The site on this bacterial Rhs-family protein posed a mixed chemical problem: a binder had to cover a short helical stretch with small and nonpolar side chains while also accommodating loops rich in serine, asparagine, lysine and arginine. All structures and binding outcomes described here were computed, and none was measured.

Target sequence: MSLKGGINLYAYAPNPLSWIDPLGLANRPNNGKYNIFHDYSLDPKYKYSSDGVQFNRANTDFINRMNSNPSFRRDMLGRHPALGDWLKNPNKALSPPDLTWHHHEDVNRLVLVDRIDHADNQGLYHPTGKGGRDMWGGGELGRRGKLDGVTGKPRGRRCG

Starting minibinder, 64 residues: QPPPPAQLAPDEEEFLRENLEAYMQVNPEAAAVQSLEAAFRHFYGDDPEDMEDFFELLRRLLAQ

A model of the two together, with the target as the first chain:
Amino acid sequence: MSLKGGINLYAYAPNPLSWIDPLGLANRPNNGKYNIFHDYSLDPKYKYSSDGVQFNRANTDFINRMNSNPSFRRDMLGRHPALGDWLKNPNKALSPPDLTWHHHEDVNRLVLVDRIDHADNQGLYHPTGKGGRDMWGGGELGRRGKLDGVTGKPRGRRCG
Amino acid sequence: QPPPPAQLAPDEEEFLRENLEAYMQVNPEAAAVQSLEAAFRHFYGDDPEDMEDFFELLRRLLAQ
């Protein structure tokens, strides 16, 4: 498990049977798992903040880990080479290349997952039928910056 | 006299400031501004008041 061995700690593949289906077309029923590349606990003051605000915090944490943990960085770059150029000039408001931030059903939890796997396996990622944005994060209004990040109350143009 | 225009919330200002500073370290100002505007429009672009607040904040940050 040298540099190639990052599989064992940080990017363990989901159910091994899903690897046997290289096209991922099976839409496997509920016995599969998905791979979490980074697990971020959002500060409650951003609970209802827009995706841009939330992703900025999550990406900052991810980038700090990549920069301070050579083993983690080598593993991630080996699995997702596009992160190399991304780290040099990240847009922290958006998900990293080939990855996406998933709002987990657990409150204030963002998990970095494979973008294609997430898109192709919505039931696996949403065991309650809803994503975390809808369950705890204020839904579409929160996503679009229409709620106060702490209280979840509507915000419009702010007057003095 | 009318009240002053509203400003972005502290969490929104933090987001814009941090991304602008990071981008300008490795990009020309115009490219950094373009990237931030695109990101902001992606999340907030359906509300003209939010876009007005964004441009006001951006102008203030660039003047520093």

The binder met the site with three helices. In each round, a script applied one or more swaps to the best design so far, called the reference, beginning with the starting design.

Round 1 tried N19Q/F43D. Binder N19 had hydrogen-bonded to target N56 and the K92 backbone, while F43 had rested against target D51, G52, A93 and L94. Predicted binding deteriorated, and the pair was dropped. No reliable pose emerged. Placing a carboxylate on a largely nonpolar patch beside target D51 was a plausible cause, although the swaps were not tested apart.

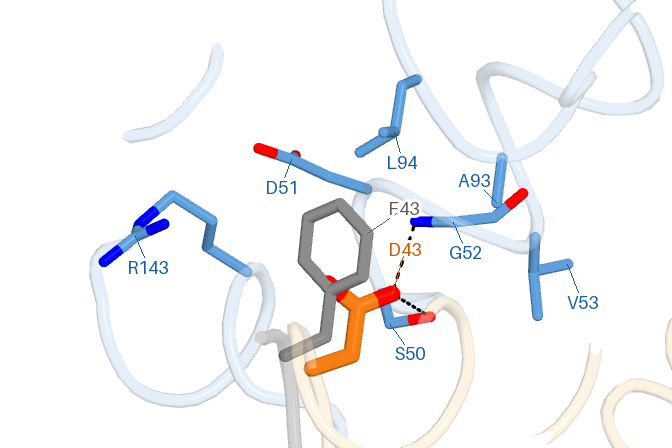
F43D near target D51, G52, A93 and L94, with the old side chain gray, the new one orange and target residues blue. Dashes in these pictures mark polar contacts in a single prediction; some don't hold up in repeat predictions, and the text doesn't count them.

Round 2 tried D11E/N19Q. Binder D11 had touched target Y46 and V53, hydrogen-bonded to S49 and formed a salt bridge with R155; N19 had bonded to target N56 and K92. The prediction marked this as a far better binder, and it became the reference. The pose shifted. E11 kept the Y46, V53 and S49 contacts and bonded to the target G149 backbone, while Q19 only grazed target N91 and A93. Binder E12 traded its R155 salt bridge for hydrogen bonds to target S50, and A9 settled against R155. Binder E14 lost its bond to target Y46, and E18 its bridge to R57. Glutamate's extra reach may have reseated helix 1, but the credit belonged to the pair.

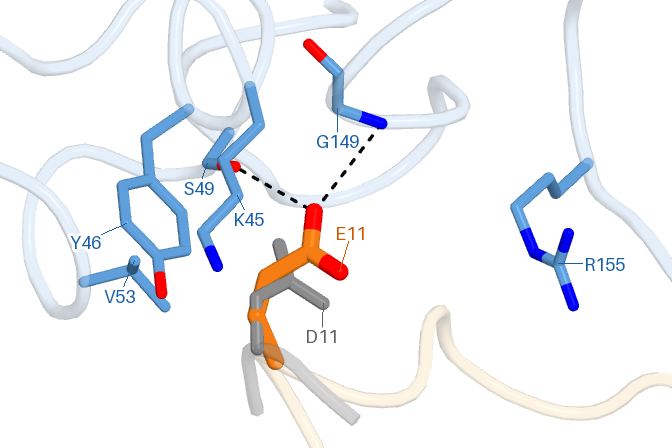
D11E among target Y46, S49, V53, G149 and R155.

Round 3 tried E49Q/E52G in helix 3. Both glutamates had lain against target R157, with E52 forming a salt bridge. The variant's computed binding was much weaker than that of the reference, and it was discarded. Its placement was too uncertain to show contacts. Glycine may have loosened the helix, since its flexible backbone makes helical order costly.

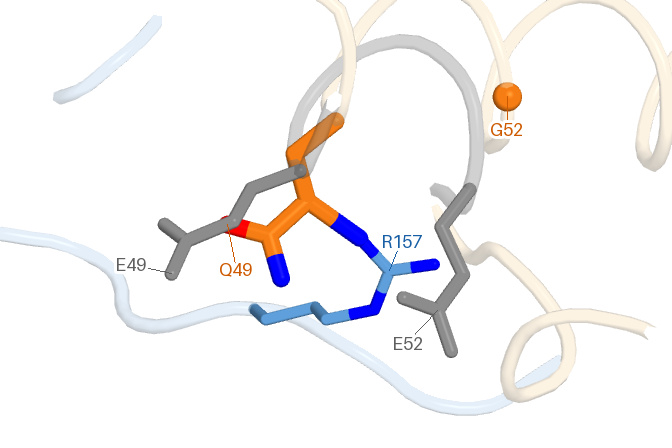
E49Q/E52G beside target R157.

Round 4 tried Y44N/E52L. Binder Y44 had covered target S50, R144 and G145, its backbone bonding to K146, and E52 had paired with target R157. The swaps were predicted to hinder binding severely and were not kept. The complex could not be modelled with confidence. Asparagine probably could not replace the ring's broad surface, though the leucine's share was unknown.

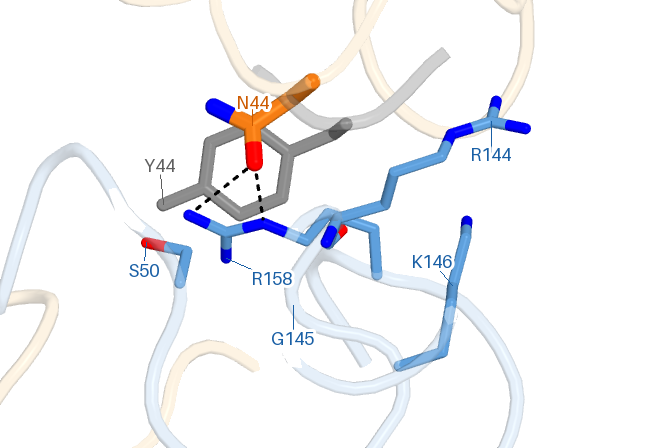
Y44N near target S50, R144, G145 and K146.

Round 5 tried E12D/Y44F. Binder E12 had hydrogen-bonded to both the side chain and backbone of target S50 and touched V53; Y44 had also leaned on S50. The binder showed a large loss in predicted affinity, so the reference stood. There was no dependable pose to inspect. Aspartate is a carbon shorter and phenylalanine lacks the hydroxyl, so either could have disturbed the polar fit around S50.

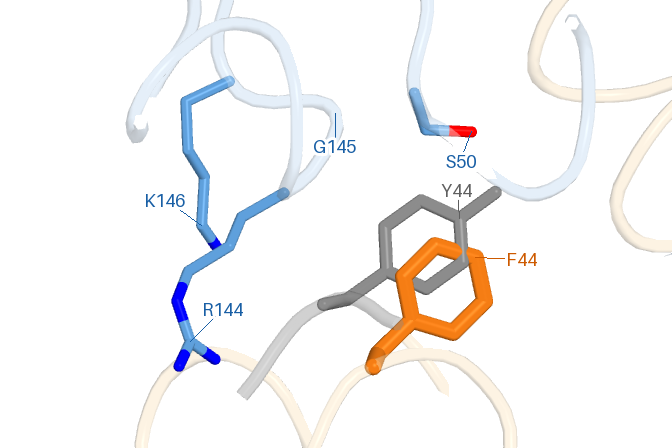
Y44F, laid onto the earlier design's pose, with target S50, R144, G145 and K146.

Round 6 tried F43Q/Y44Q. These neighbours in helix 2 had contacted target G52, A93 and L94 through F43, and S50, R144 and G145 through Y44. Modelled binding deteriorated sharply, and the variant was set aside. It found no well-defined position on the target. Flexible, polar amides were presumably poor substitutes for rigid rings that shield a surface from water.

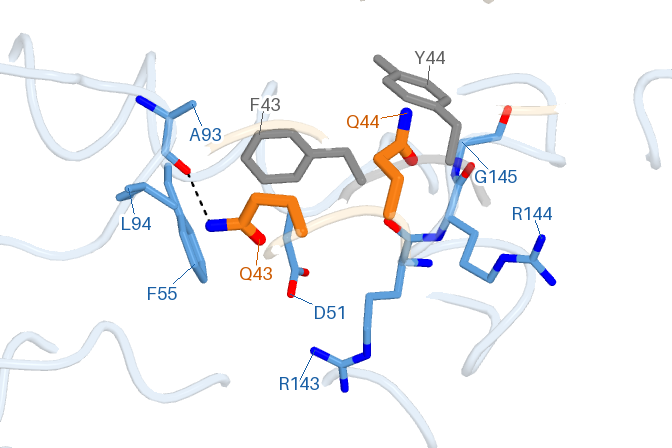
F43Q/Y44Q with target D51, F55, A93, L94, R144 and G145.

Round 7 tried F15I/E18R. Binder F15 had sat against target G52, V53, N56 and A93, whereas E18 had only brushed N56. This was assessed as a much worse binder in the prediction and was dropped. No trustworthy pose resulted. Branched isoleucine may have fitted less well than the flat ring, or arginine may have been repelled by target R57.

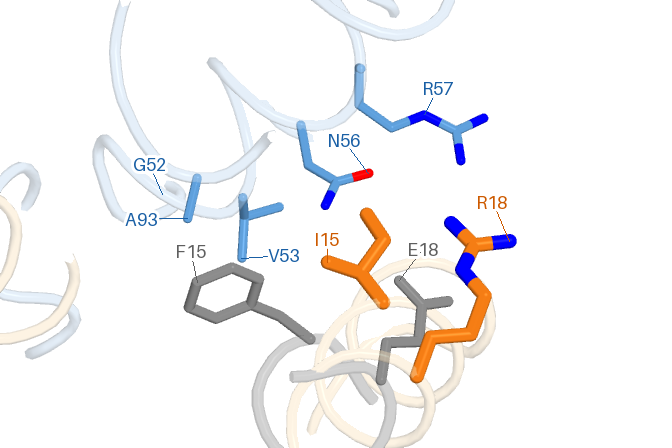
F15I/E18R with target G52, V53, N56, R57 and A93.

Round 8 tried F43K alone, replacing the ring that had lain over target G52, A93 and L94. This variant's predicted binding was far weaker than that of the reference, which stayed. Although the pose was unresolved, the single swap tied the loss to position 43. The patch likely favored a nonpolar ring over a charged chain, even with acidic target D51 nearby.

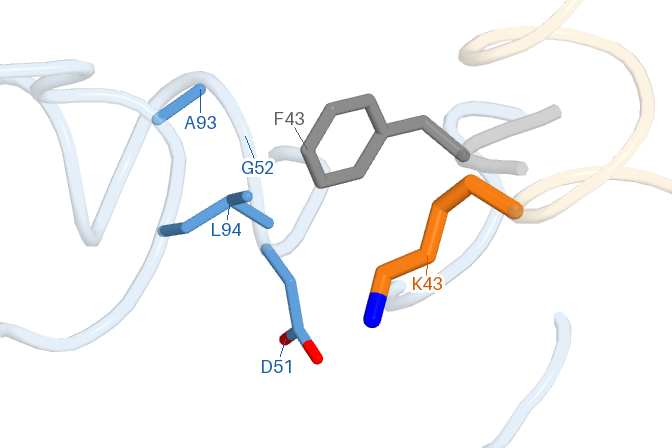
F43K, laid onto the earlier design's pose, with target D51, G52, A93 and L94.

Round 9 tried N27M/E52R. Binder N27, in a loop, had made no lasting contact in the reference, and E52 had formed its salt bridge with target R157. The pair was predicted to help binding and became the reference. M27 also lacked a persistent contact, and R52 put a positive charge close to R157. Elsewhere, binder Y23 gained packing and a hydrogen bond with target N91. The swapped residues' own contacts did not explain the gain, but the E52 salt bridge appeared dispensable.

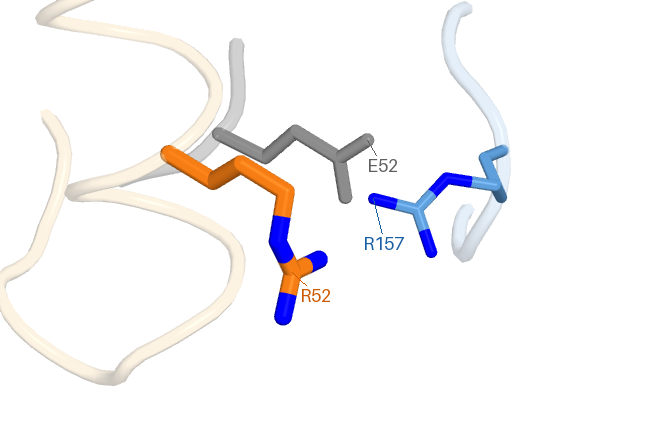
E52R beside target R157.

Round 10 tried E14Q/F43E. Binder E14 had no regular partner by then, while F43 had touched target D51, G52 and A93. Expected affinity fell far below that of the reference, and neither swap was kept. The binder could not be placed reliably. As with aspartate, the likelier trouble was an acid replacing the ring next to target D51.

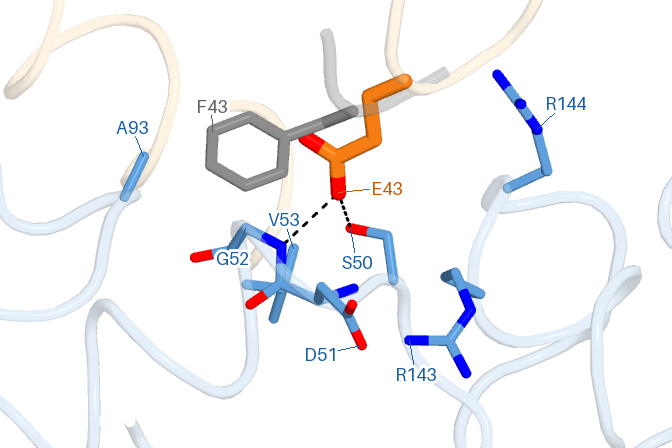
F43E near target S50, D51, G52 and A93.

Round 11 tried E12Q/D47E. Binder E12 had held target S50 through hydrogen bonds and touched V53; loop residue D47 had made no consistent contact. Computed binding deteriorated greatly, leaving the reference unchanged. New contacts could not be assigned. Glutamine has glutamate's length without its charge, so S50 may have preferred a carboxylate acceptor, though D47E could have contributed.

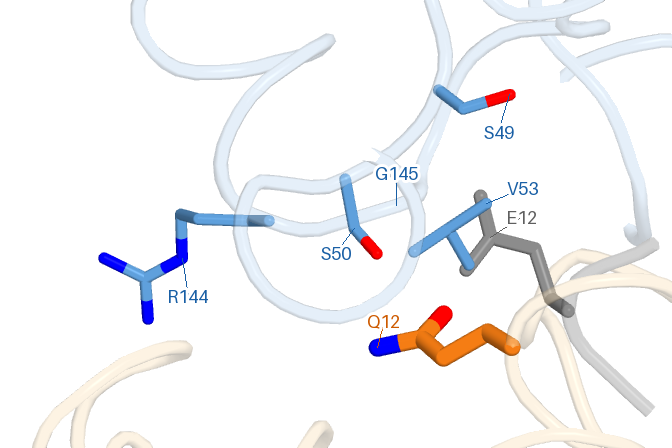
E12Q with target S49, S50, V53, R144 and G145.

Round 12 tried E12L/D53V. Binder E12 had bonded to target S50, and binder D53 had lightly touched target R157. The calculation labelled this a far worse binder, and it was discarded. No settled pose was obtained. Leucine's side chain cannot hydrogen-bond to S50, and valine tends to suit helices poorly, so either might have been responsible.

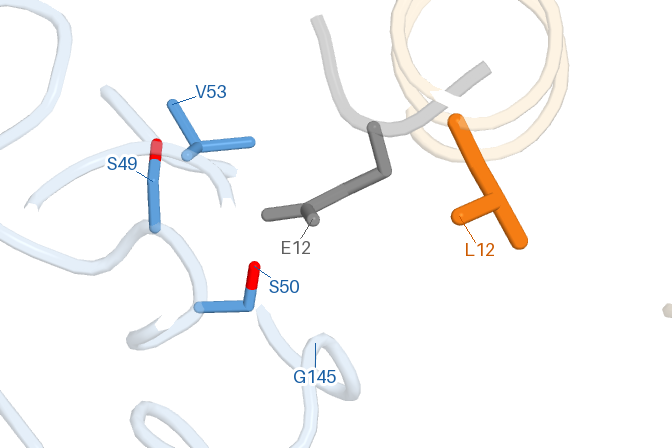
E12L, laid onto the earlier design's pose, with target S49, S50, V53 and G145.

Round 13 tried E12M/Q19R. Binder E12 had engaged target S50 and V53, while Q19 had rested on target N91 and hydrogen-bonded to it. The variant's modelled binding was much weaker than the reference's, and it was not carried forward. Its geometry remained uncertain. Methionine offered length without a carboxylate, which fitted the other losses at position 12, although arginine near target K92 might also have cost something.

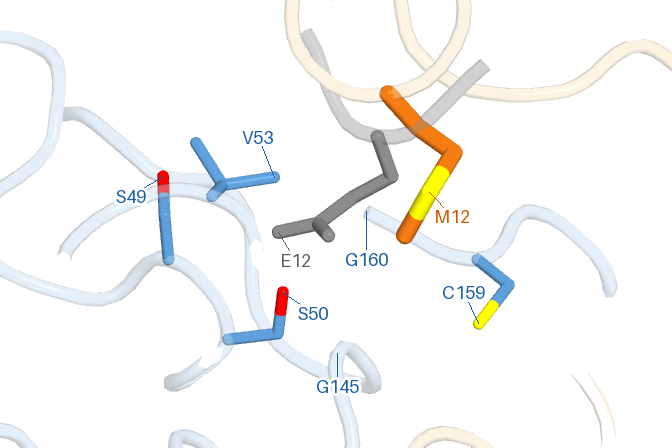
E12M near target S49, S50, V53 and G145.

Round 14 tried H42W/E49T. Binder H42 had lacked a stable contact, and E49 had lain against target R158. The swaps were predicted to hinder binding and were dropped. W42 only skimmed target L94 and R144, and T49 scarcely reached R157. Binder Q7 gained a bond to the R157 backbone, but Y23 lost its hold on target N91, and Y44 lost a hydrogen bond to target S50. Those losses may have outweighed the new contacts.

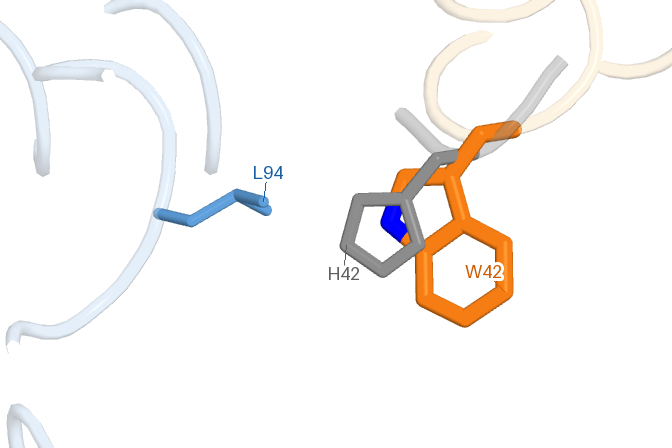
H42W beside target L94.

Round 15 tried E11I/F43T. Binder E11 had touched target Y46 and V53 and bonded to S49 and the G149 backbone; F43 had covered target D51, G52 and A93. The binder showed a loss in predicted affinity, and the reference stood. I11 kept the packing but neither hydrogen bond, while T43 made only glancing contact with target S50, G52, R143 and R144. Both the missing bonds and the missing ring plausibly mattered.

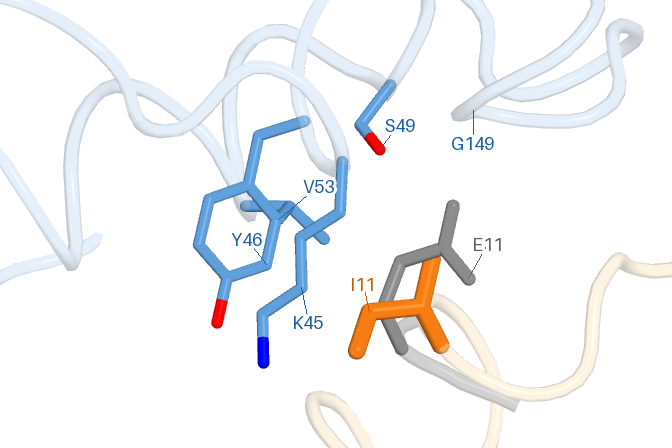
E11I among target Y46, S49, V53 and G149.

Round 16 tried A39L in helix 2, where the alanine had just grazed target N91. Predicted binding improved, and the variant became the reference. L39 likewise made only faint contact with N91. However, binder Q19 now bonded to the backbones of target P90 and K92 and lay against K92, while Y23 lost its hydrogen bond to N91. The larger side chain may have acted indirectly, adjusting how helix 1 met that target loop.

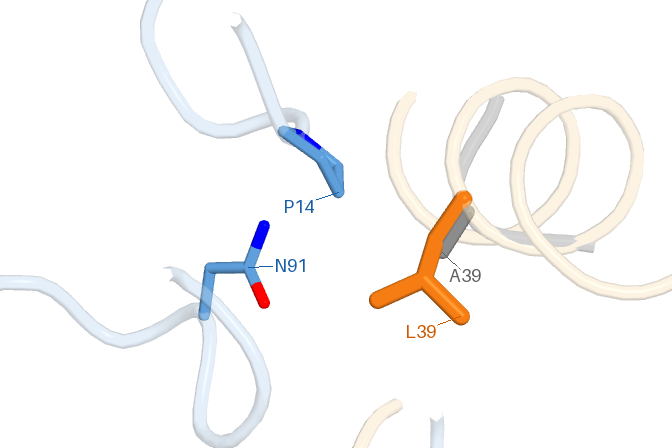
A39L, with the old binder laid onto the new pose, near target P14 and N91.

The best design overall carried D11E/N19Q/N27M/A39L/E52R. It was predicted to bind far better than the start, with a confidently modelled interface.

Final sequence: QPPPPAQLAPEEEEFLREQLEAYMQVMPEAAAVQSLEALFRHFYGDDPEDMRDFFELLRRLLAQ

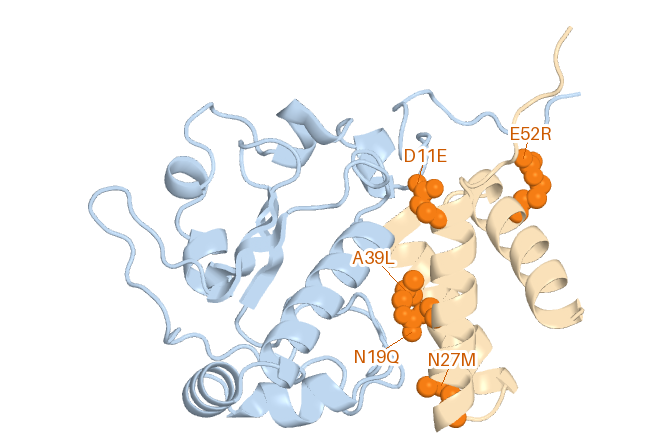
The whole final complex, with the target pale blue, the binder pale orange and side chains that differ from the start as orange spheres.

For this target, the predictions favored an aromatic centre bordered by hydrogen bonds. Binder F15 and F43 shared the surface around target G52 and A93, and Y44 lay over target S50 and G145. Glutamates were favored at binder positions 11 and 12, reaching target S49, S50 and the G149 backbone. Binder Q19 bonded to the backbone of the target loop at P90 and K92 once position 39 was leucine. At the edge, binder E49, D50 and D53 formed salt bridges with target R157, and D50 also with R144 and K146, whereas position 52 did not need an acid.

The predictions disfavored charged or polar replacements for F43, the clearest lesson because one such swap was tested alone. On the weaker evidence of paired swaps, they also argued against shortening or neutralizing E12, making position 11 nonpolar, replacing F15 or Y44, and putting glycine into helix 3.